# Fitting a nanobody to a Rhodococcus TfoX domain

A surface that mixes oily and charged side chains asks two things of a binder. It must cover methionines and aromatic rings closely enough to exclude water, and it must compensate nearby arginines, lysines and aspartates for any water it takes from them. That is the problem on our target, a TfoX N-terminal domain-containing protein from an unclassified Rhodococcus. All structures and binding changes here are computed predictions, not experimental observations.

Target sequence: MAYDELLADRVRDILTDQESLREHKMFGGLAFLVRDKMVVCVGTGSRALLVRVDGVREPEYLQREGAHHAVMGRDRSMGEGWITVDADALANDTALEFWVAAALAYNASRAG

Starting nanobody: EVQLVESGGGLVQAGGSLRLSCVASGITIKNDFMAWYRQPPGNERDWVATIFRDMTYYADSVKGRFTVSRDNAKNTLYLQMNSLEPEDTATYYCWDLDNYIWGQGTLVTVSS

In silico complex, binder last:
């Protein structure tokens, strides 16, 4: 079973100007890394995008449509700073760009 | 210095078992997002298994045969490989996502 290839293409297009972009398969999905740290992972089904964000801002992010605390399996929380976004909340390019930007902001804060 | 060092590879007959170890130094891996990858001869690295806290996830090709685990007291990640097949022949790598560090690899050769 493959990850959502169309969503992965959209994410790749947004990240095209990042200097150290890497892609790694994991969880049955495709993780995108900038400067050797994961920013997002494109998955399958309704939990379309896993986003790594600043845990301090997580309560704010969770107010957005389709955003949830990330879980593994049915109920095991991944902890602070891990959010999943529903596929139908990402149909709009502006929404996808928001989440990728949030991940990049956290990624930049971890660079130094 | 942060290091991951794999060991436990070797030659084993098909149907046999091996346990790989990945010892971490310079960091504590207790809650880190960690994975095993493998690189078959002449091929790219493939994802094998992931552990985050006590949650585990496996590639379909190894599910039911391989088990990833972590011993926090020894700061060590393990991969138990059972029912080995010639197709499992590869150099196995340990990876820490949180610190983005790879081990040097340990070779597993499965003879028919």

Numbering runs sequentially along each chain, with no antibody scheme. Each trial mutates the parent, meaning the best design so far.

At the start, binder Phe33, Trp47, Thr50, Phe52 and Tyr57 cover a hydrophobic patch formed by target Met26, Phe27, Met72, Met78 and Trp82. Binder Asp54 and Asp98 pair with target Arg76 and Arg52, respectively.

## Trial 1: Asp98 to Asn and Tyr100 to Arg

For this double CDR3 variant, predicted affinity falls relative to the parent. Asp98 forms a salt bridge with target Arg52, while Tyr100 lies against target Arg22, Leu33 and Asp36. The variant loses both an acid and a ring, and cannot be placed reliably on the target. Either loss could be responsible, and the parent stays.

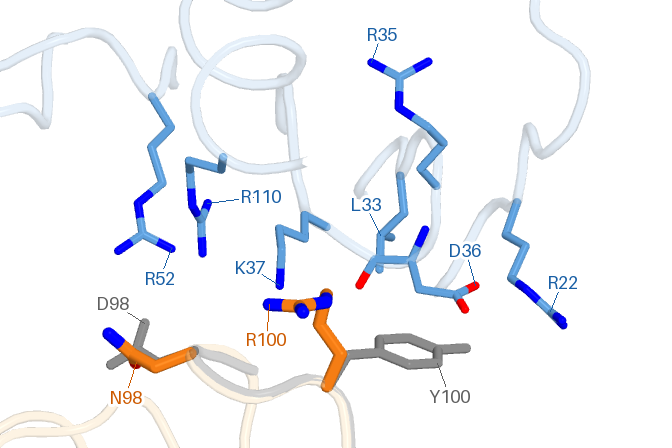
Asp98 to Asn and Tyr100 to Arg, overlaid on the parent's pose near target Arg22, Asp36 and Arg52, with old side chains gray, new ones orange and target residues blue. Each close-up shows one of several predicted models, with close polar atoms joined by dashes; the text counts only contacts that most of the models share.

## Trial 2: Phe52 to Met and Arg53 to Glu

This form of the binder is predicted to grip the target less tightly. In CDR2, Phe52 rests on target Met72 and Met78, and Arg53 grazes target Ser77 to Gly79. Exchanging a ring for a flexible chain while reversing the neighbouring charge leaves the binding geometry uncertain. Neither mutation is kept.

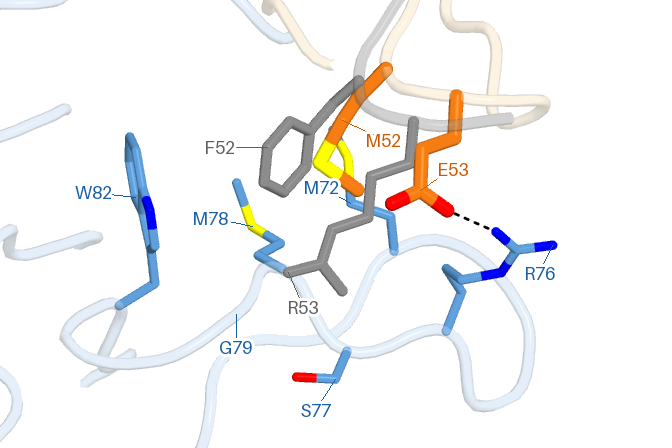
Phe52 to Met and Arg53 to Glu beside target Met72, Ser77, Met78 and Gly79.

## Trial 3: Asp54 to Glu

With Asp54 changed to Glu, predicted binding weakens. This CDR2 aspartate pairs with target Arg76. Glutamate keeps the charge but adds a methylene, so the spacing may matter, although there is no dependable structure to check. Asp54 stays.

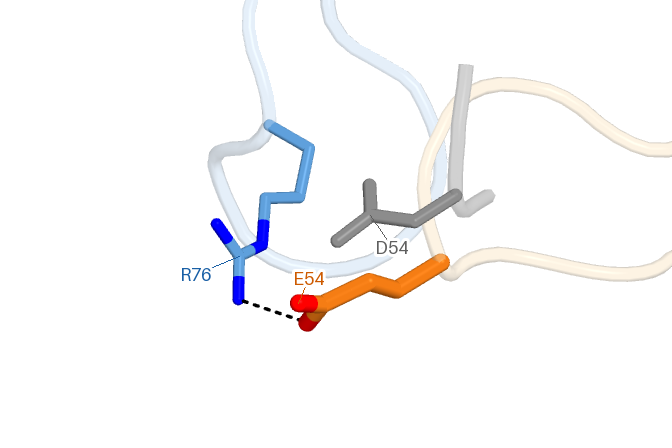
Asp54 to Glu next to target Arg76.

## Trial 4: Phe33 to Leu

We try Phe33 to Leu in CDR1, and modelled binding holds about steady. The ring reaches target Met26, Phe27, Met78 and Trp82, whereas leucine packs only against Phe27. Binder Trp47 picks up target Gly28. A smaller hydrophobe seems adequate here, but with no clear gain the parent is unchanged.

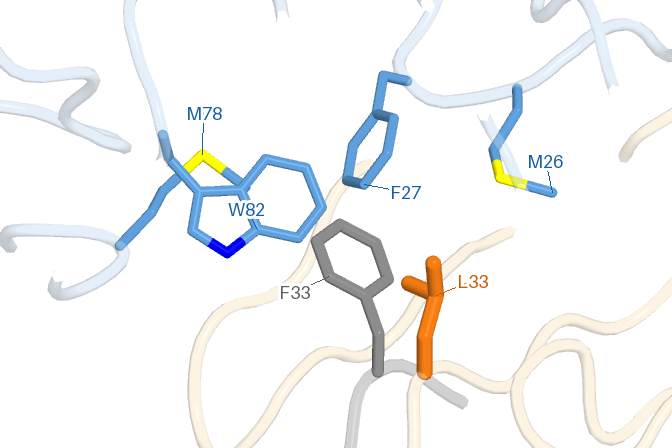
Phe33 to Leu among target Met26, Phe27, Met78 and Trp82.

## Trial 5: Tyr57 to Ser

The Tyr57 to Ser variant outperforms the parent in predicted binding. The CDR2 tyrosine leans on target Phe27 and Met72, while serine only brushes Met72. Across the interface, binder Tyr100 gains a hydrogen bond to target His24. Removing the bulk may let the nanobody settle differently, since the local contacts alone do not explain a gain. This variant becomes the parent.

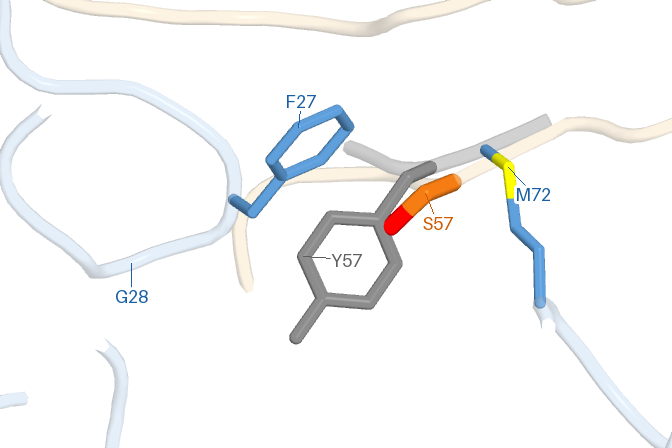
Tyr57 to Ser near target Phe27, Gly28 and Met72.

## Trial 6: Ser57 to Ala and Tyr100 to Trp

If the binder acquires both mutations, the complex is expected to be far less stable. Ser57 makes little contact, but Tyr100 now hydrogen-bonds to target Arg22 and His24. Tryptophan is larger and lacks the hydroxyl, which makes it the likelier cause, though the pair is not separated and yields no trustworthy pose. Both are dropped.

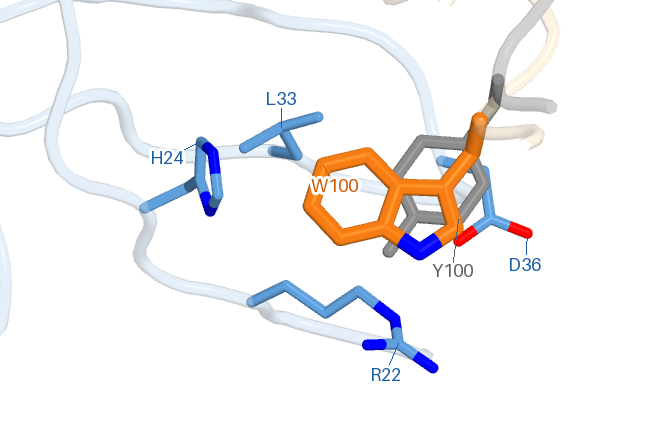
Tyr100 to Trp near target Arg22, His24, Leu33 and Asp36.

## Trial 7: Leu97 to Tyr and Asp98 to Glu

For this CDR3 variant, predicted affinity falls sharply. In the parent, Leu97 lightly contacts target Met26, Leu33, Asp36 and Met38. Asp98 bridges to target Arg52 and makes a backbone hydrogen bond with target Lys37. Enlarging both neighbours could crowd the loop, but the variant's placement is too uncertain to tell. The parent stands.

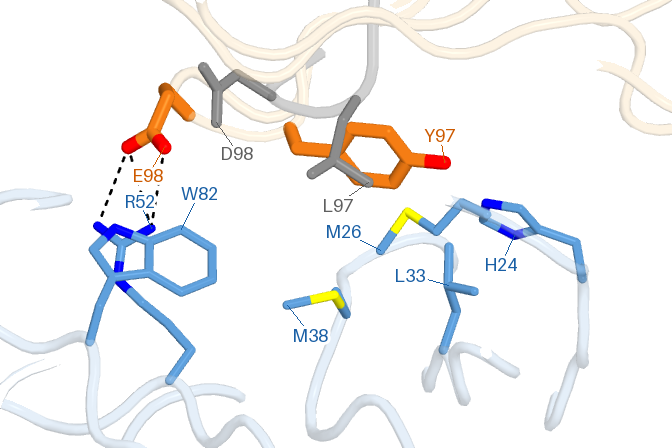
Leu97 to Tyr and Asp98 to Glu near target Met26, Leu33, Met38 and Arg52.

## Trial 8: Phe52 to Met and Asp98 to Asn

This form is predicted to hold the target much less tightly. It gives up the CDR2 ring on target Met78 and the CDR3 charge facing target Arg52, and finds no convincing docking. Both mutations have appeared in weaker variants before, but never alone, so the blame cannot be divided. We keep neither.

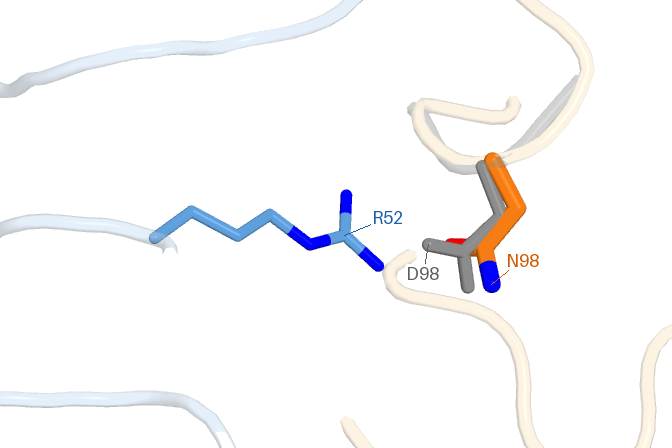
Asp98 to Asn beside target Arg52, overlaid on the parent's pose.

## Trial 9: Thr50 to Ile and Ser57 to Asn

With these CDR2 mutations, modelled binding weakens. Thr50 sits against target Phe27 and Met72, and Ser57 skirts the same methionine. Both replacements add volume where there may be little room, though the variant's orientation is unresolved. The parent is retained.

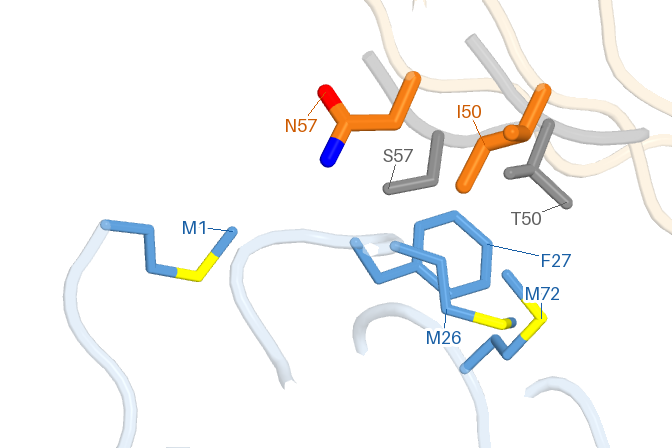
Thr50 to Ile and Ser57 to Asn near target Met26, Phe27 and Met72.

## Trial 10: Thr50 to Ser

We try Thr50 to Ser alone, and predicted binding drops steeply. Serine keeps the hydroxyl but loses a methyl group, and no reliable complex emerges. That methyl may fill space against target Phe27 and Met72, or threonine's branching may steady the binder's strand. Thr50 stays.

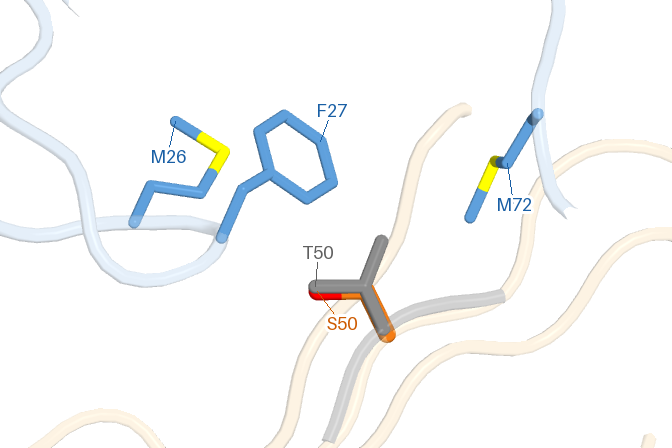
Thr50 to Ser near target Met26, Phe27 and Met72, overlaid on the parent's pose.

## Trial 11: Asp54 to Glu

The Asp54 to Glu variant, now carrying Ser57, underperforms its parent in predicted binding. This time the structure is interpretable: glutamate keeps the salt bridge to target Arg76 and also packs against it. The contacts do not explain the loss, though a longer side chain may cost more to immobilize. We keep aspartate.

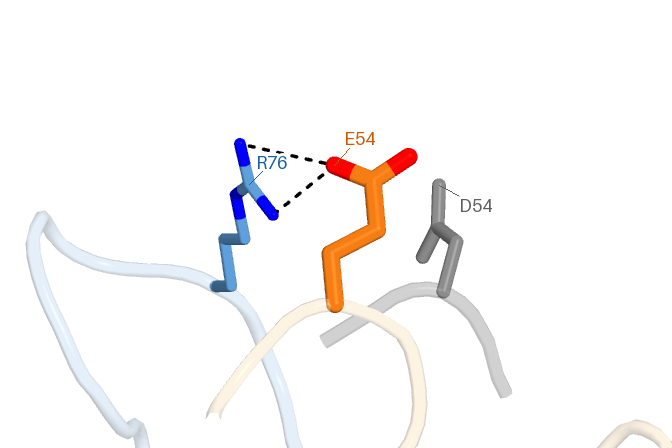
Asp54 to Glu facing target Arg76.

## Trial 12: Phe52 to Leu

Should the binder acquire Phe52 to Leu, the complex is expected to be less stable. The CDR2 ring lies on target Met78, and aromatic faces often pair well with methionine. Leucine is hydrophobic but offers no such face, which may be why this variant lacks a well-defined pose. Phe52 remains.

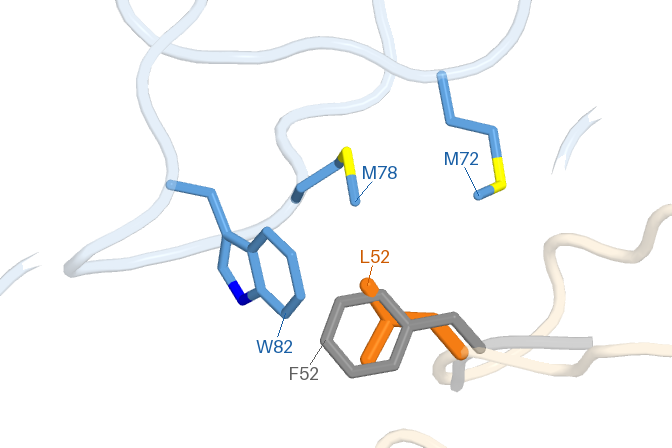
Phe52 to Leu near target Met72, Met78 and Trp82.

## Trial 13: Phe33 to Leu and Asp98 to Glu

For this CDR1 and CDR3 variant, predicted affinity rises. Leucine keeps target Met26, Phe27 and Trp82 but releases Met78. Glu98 preserves the salt bridge to target Arg52 and the backbone hydrogen bond with target Lys37. Elsewhere, binder Arg53 gains a hydrogen bond to the target Met78 backbone, and binder Trp47 meets target Lys25.

Phe33 to Leu was neutral by itself, but on a different parent, so we cannot simply credit the glutamate. Both mutations go into the new parent.

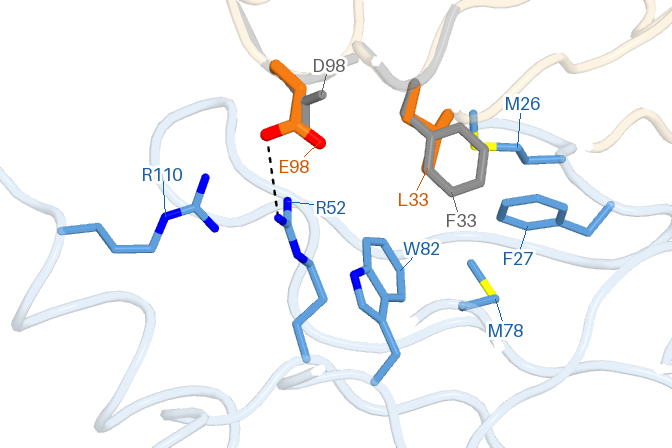
Phe33 to Leu and Asp98 to Glu with target Met26, Phe27, Arg52, Trp82 and Arg110.

## Trial 14: Leu33 to Met and Tyr100 to Glu

This form is predicted to grip far less tightly, and its position on the target is uncertain. Methionine replaces the branched CDR1 side chain on target Met26, Phe27 and Trp82. In CDR3, glutamate removes the tyrosine that bonds to target Arg22 and His24, and could put an acid near target Asp36. Repulsion there is plausible but untested. Both mutations are discarded.

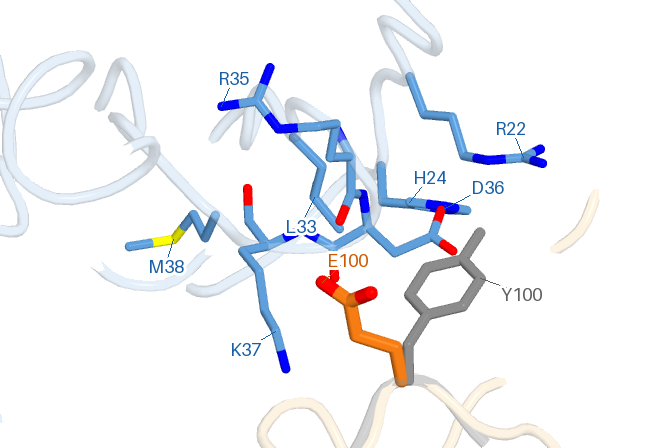
Tyr100 to Glu near target Arg22, His24 and Asp36, overlaid on the parent's pose.

## Trial 15: Leu97 to Asp and Tyr100 to Arg

With these CDR3 mutations, predicted binding improves. Leu97 packs against target Met26 and Met38. Aspartate instead forms salt bridges with target Lys37 and Arg52 and a hydrogen bond to the Met38 backbone.

Arg100 gives up the tyrosine's bonds to target Arg22 and His24. It hydrogen-bonds to the backbone of target Val34, Arg35, Asn107 and Arg110, and to the Asn107 side chain. Backbone carbonyls suit a guanidinium group and may offset the nearby positive charge of Arg35.

Binder Glu98 also trades its backbone bond with target Lys37 for a salt bridge, and binder Trp95 bonds to the target Asp36 backbone. Arg100 fared poorly alongside Asn98 in trial 1, so it may need acidic neighbours, though other positions differ too. The pair is carried forward.

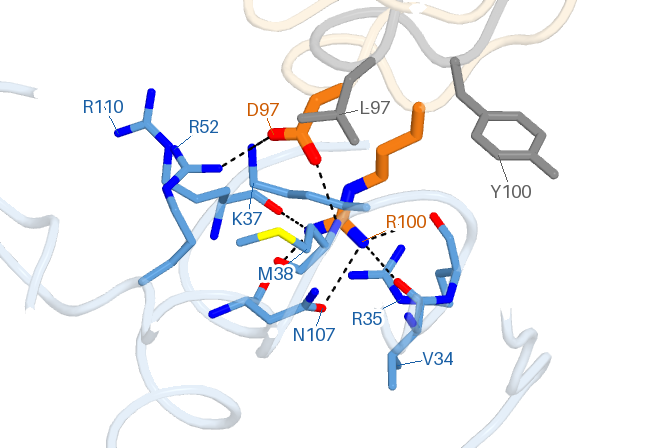
Leu97 to Asp and Tyr100 to Arg among target Val34, Arg35, Lys37, Arg52, Asn107 and Arg110.

## Trial 16: Phe52 to Leu and Arg100 to Tyr

We try these together, and modelled binding drops sharply. In CDR2, leucine still contacts target Met78 and Trp82. In CDR3, tyrosine returns to target Arg22 and His24, and arginine's backbone network disappears. Binder Asp97 exchanges its salt bridge with target Lys37 for one with Arg110, and binder Trp95 loses its bond to target Asp36. Losing the network probably contributes, but Leu52 was already unfavourable alone. The parent stays.

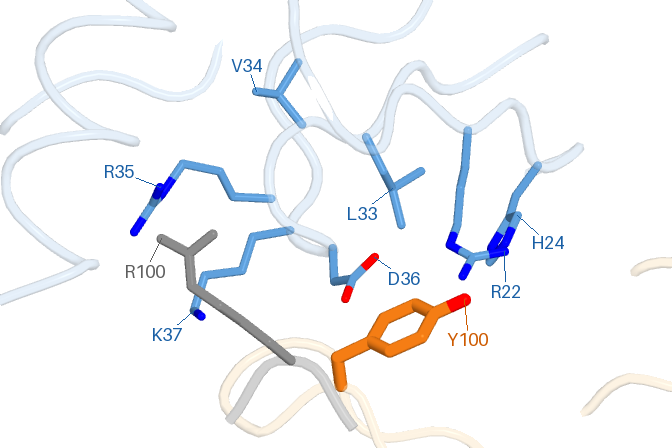
Arg100 to Tyr near target Arg22, His24, Val34, Arg35 and Asp36.

## Trial 17: Phe52 to Leu and Asp97 to Glu

This variant underperforms the parent in predicted binding. Leu52 again keeps target Met78 and Trp82. Glu97 retains target Arg52 and the Met38 backbone, but bridges to Arg110 in place of Lys37. Binder Asp54 loses target Arg76, and binder Trp95 loses its bond to target Asp36. Since Leu52 could account for the decline, the glutamate's own effect is unclear. Neither is kept.

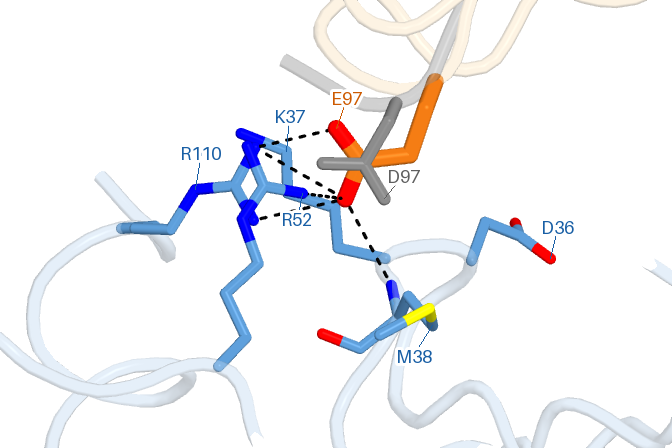
Asp97 to Glu near target Lys37, Met38, Arg52 and Arg110.

## What this target wants from a binder

The best design is the trial 15 variant, which carries Leu33, Ser57, Asp97, Glu98 and Arg100. It is predicted to bind far better than the starting nanobody, with a confidently modelled interface.

Final sequence: EVQLVESGGGLVQAGGSLRLSCVASGITIKNDLMAWYRQPPGNERDWVATIFRDMTSYADSVKGRFTVSRDNAKNTLYLQMNSLEPEDTATYYCWDDENRIWGQGTLVTVSS

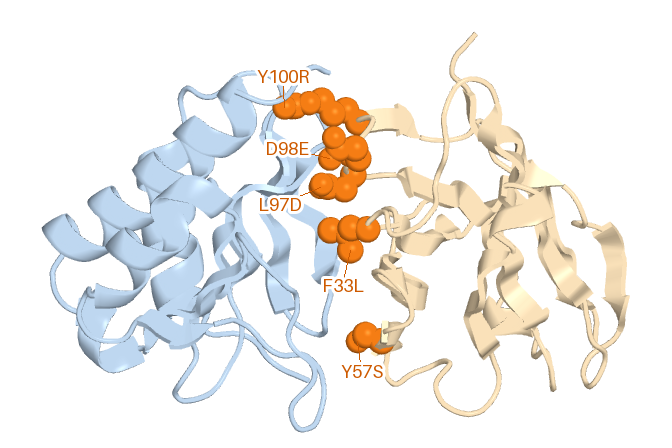
The whole final complex, with the target pale blue, the binder pale orange and side chains that differ from the start as orange spheres.

On the hydrophobic patch, the predictions favor closely fitted side chains: binder Thr50 against target Phe27, and binder Phe52 against target Met78 and Trp82. Binder position 33 accepts leucine or phenylalanine, and position 57 does better with serine than tyrosine. At the patch's edge, the short acid of binder Asp54 is preferred for target Arg76.

In CDR3, they favor acids at 97 and 98, facing target Lys37, Arg52 and Arg110, together with an arginine at 100 that bonds to the target backbone. That support comes from combined mutations, so these residues are best treated as a set. Binder Tyr37, Trp47, Trp95 and Trp102 also contact the target, around His24 to Phe27 and Asp36, but were never varied.

The clearest changes to avoid are Thr50 to Ser, Phe52 to Leu and Asp54 to Glu, each of which weakens predicted binding on its own. Met52, Tyr97, Asn98, Trp100 and Glu100 in the binder are also suspect, though they appear only in pairs. On this surface, even a conservative substitution can carry a large predicted cost.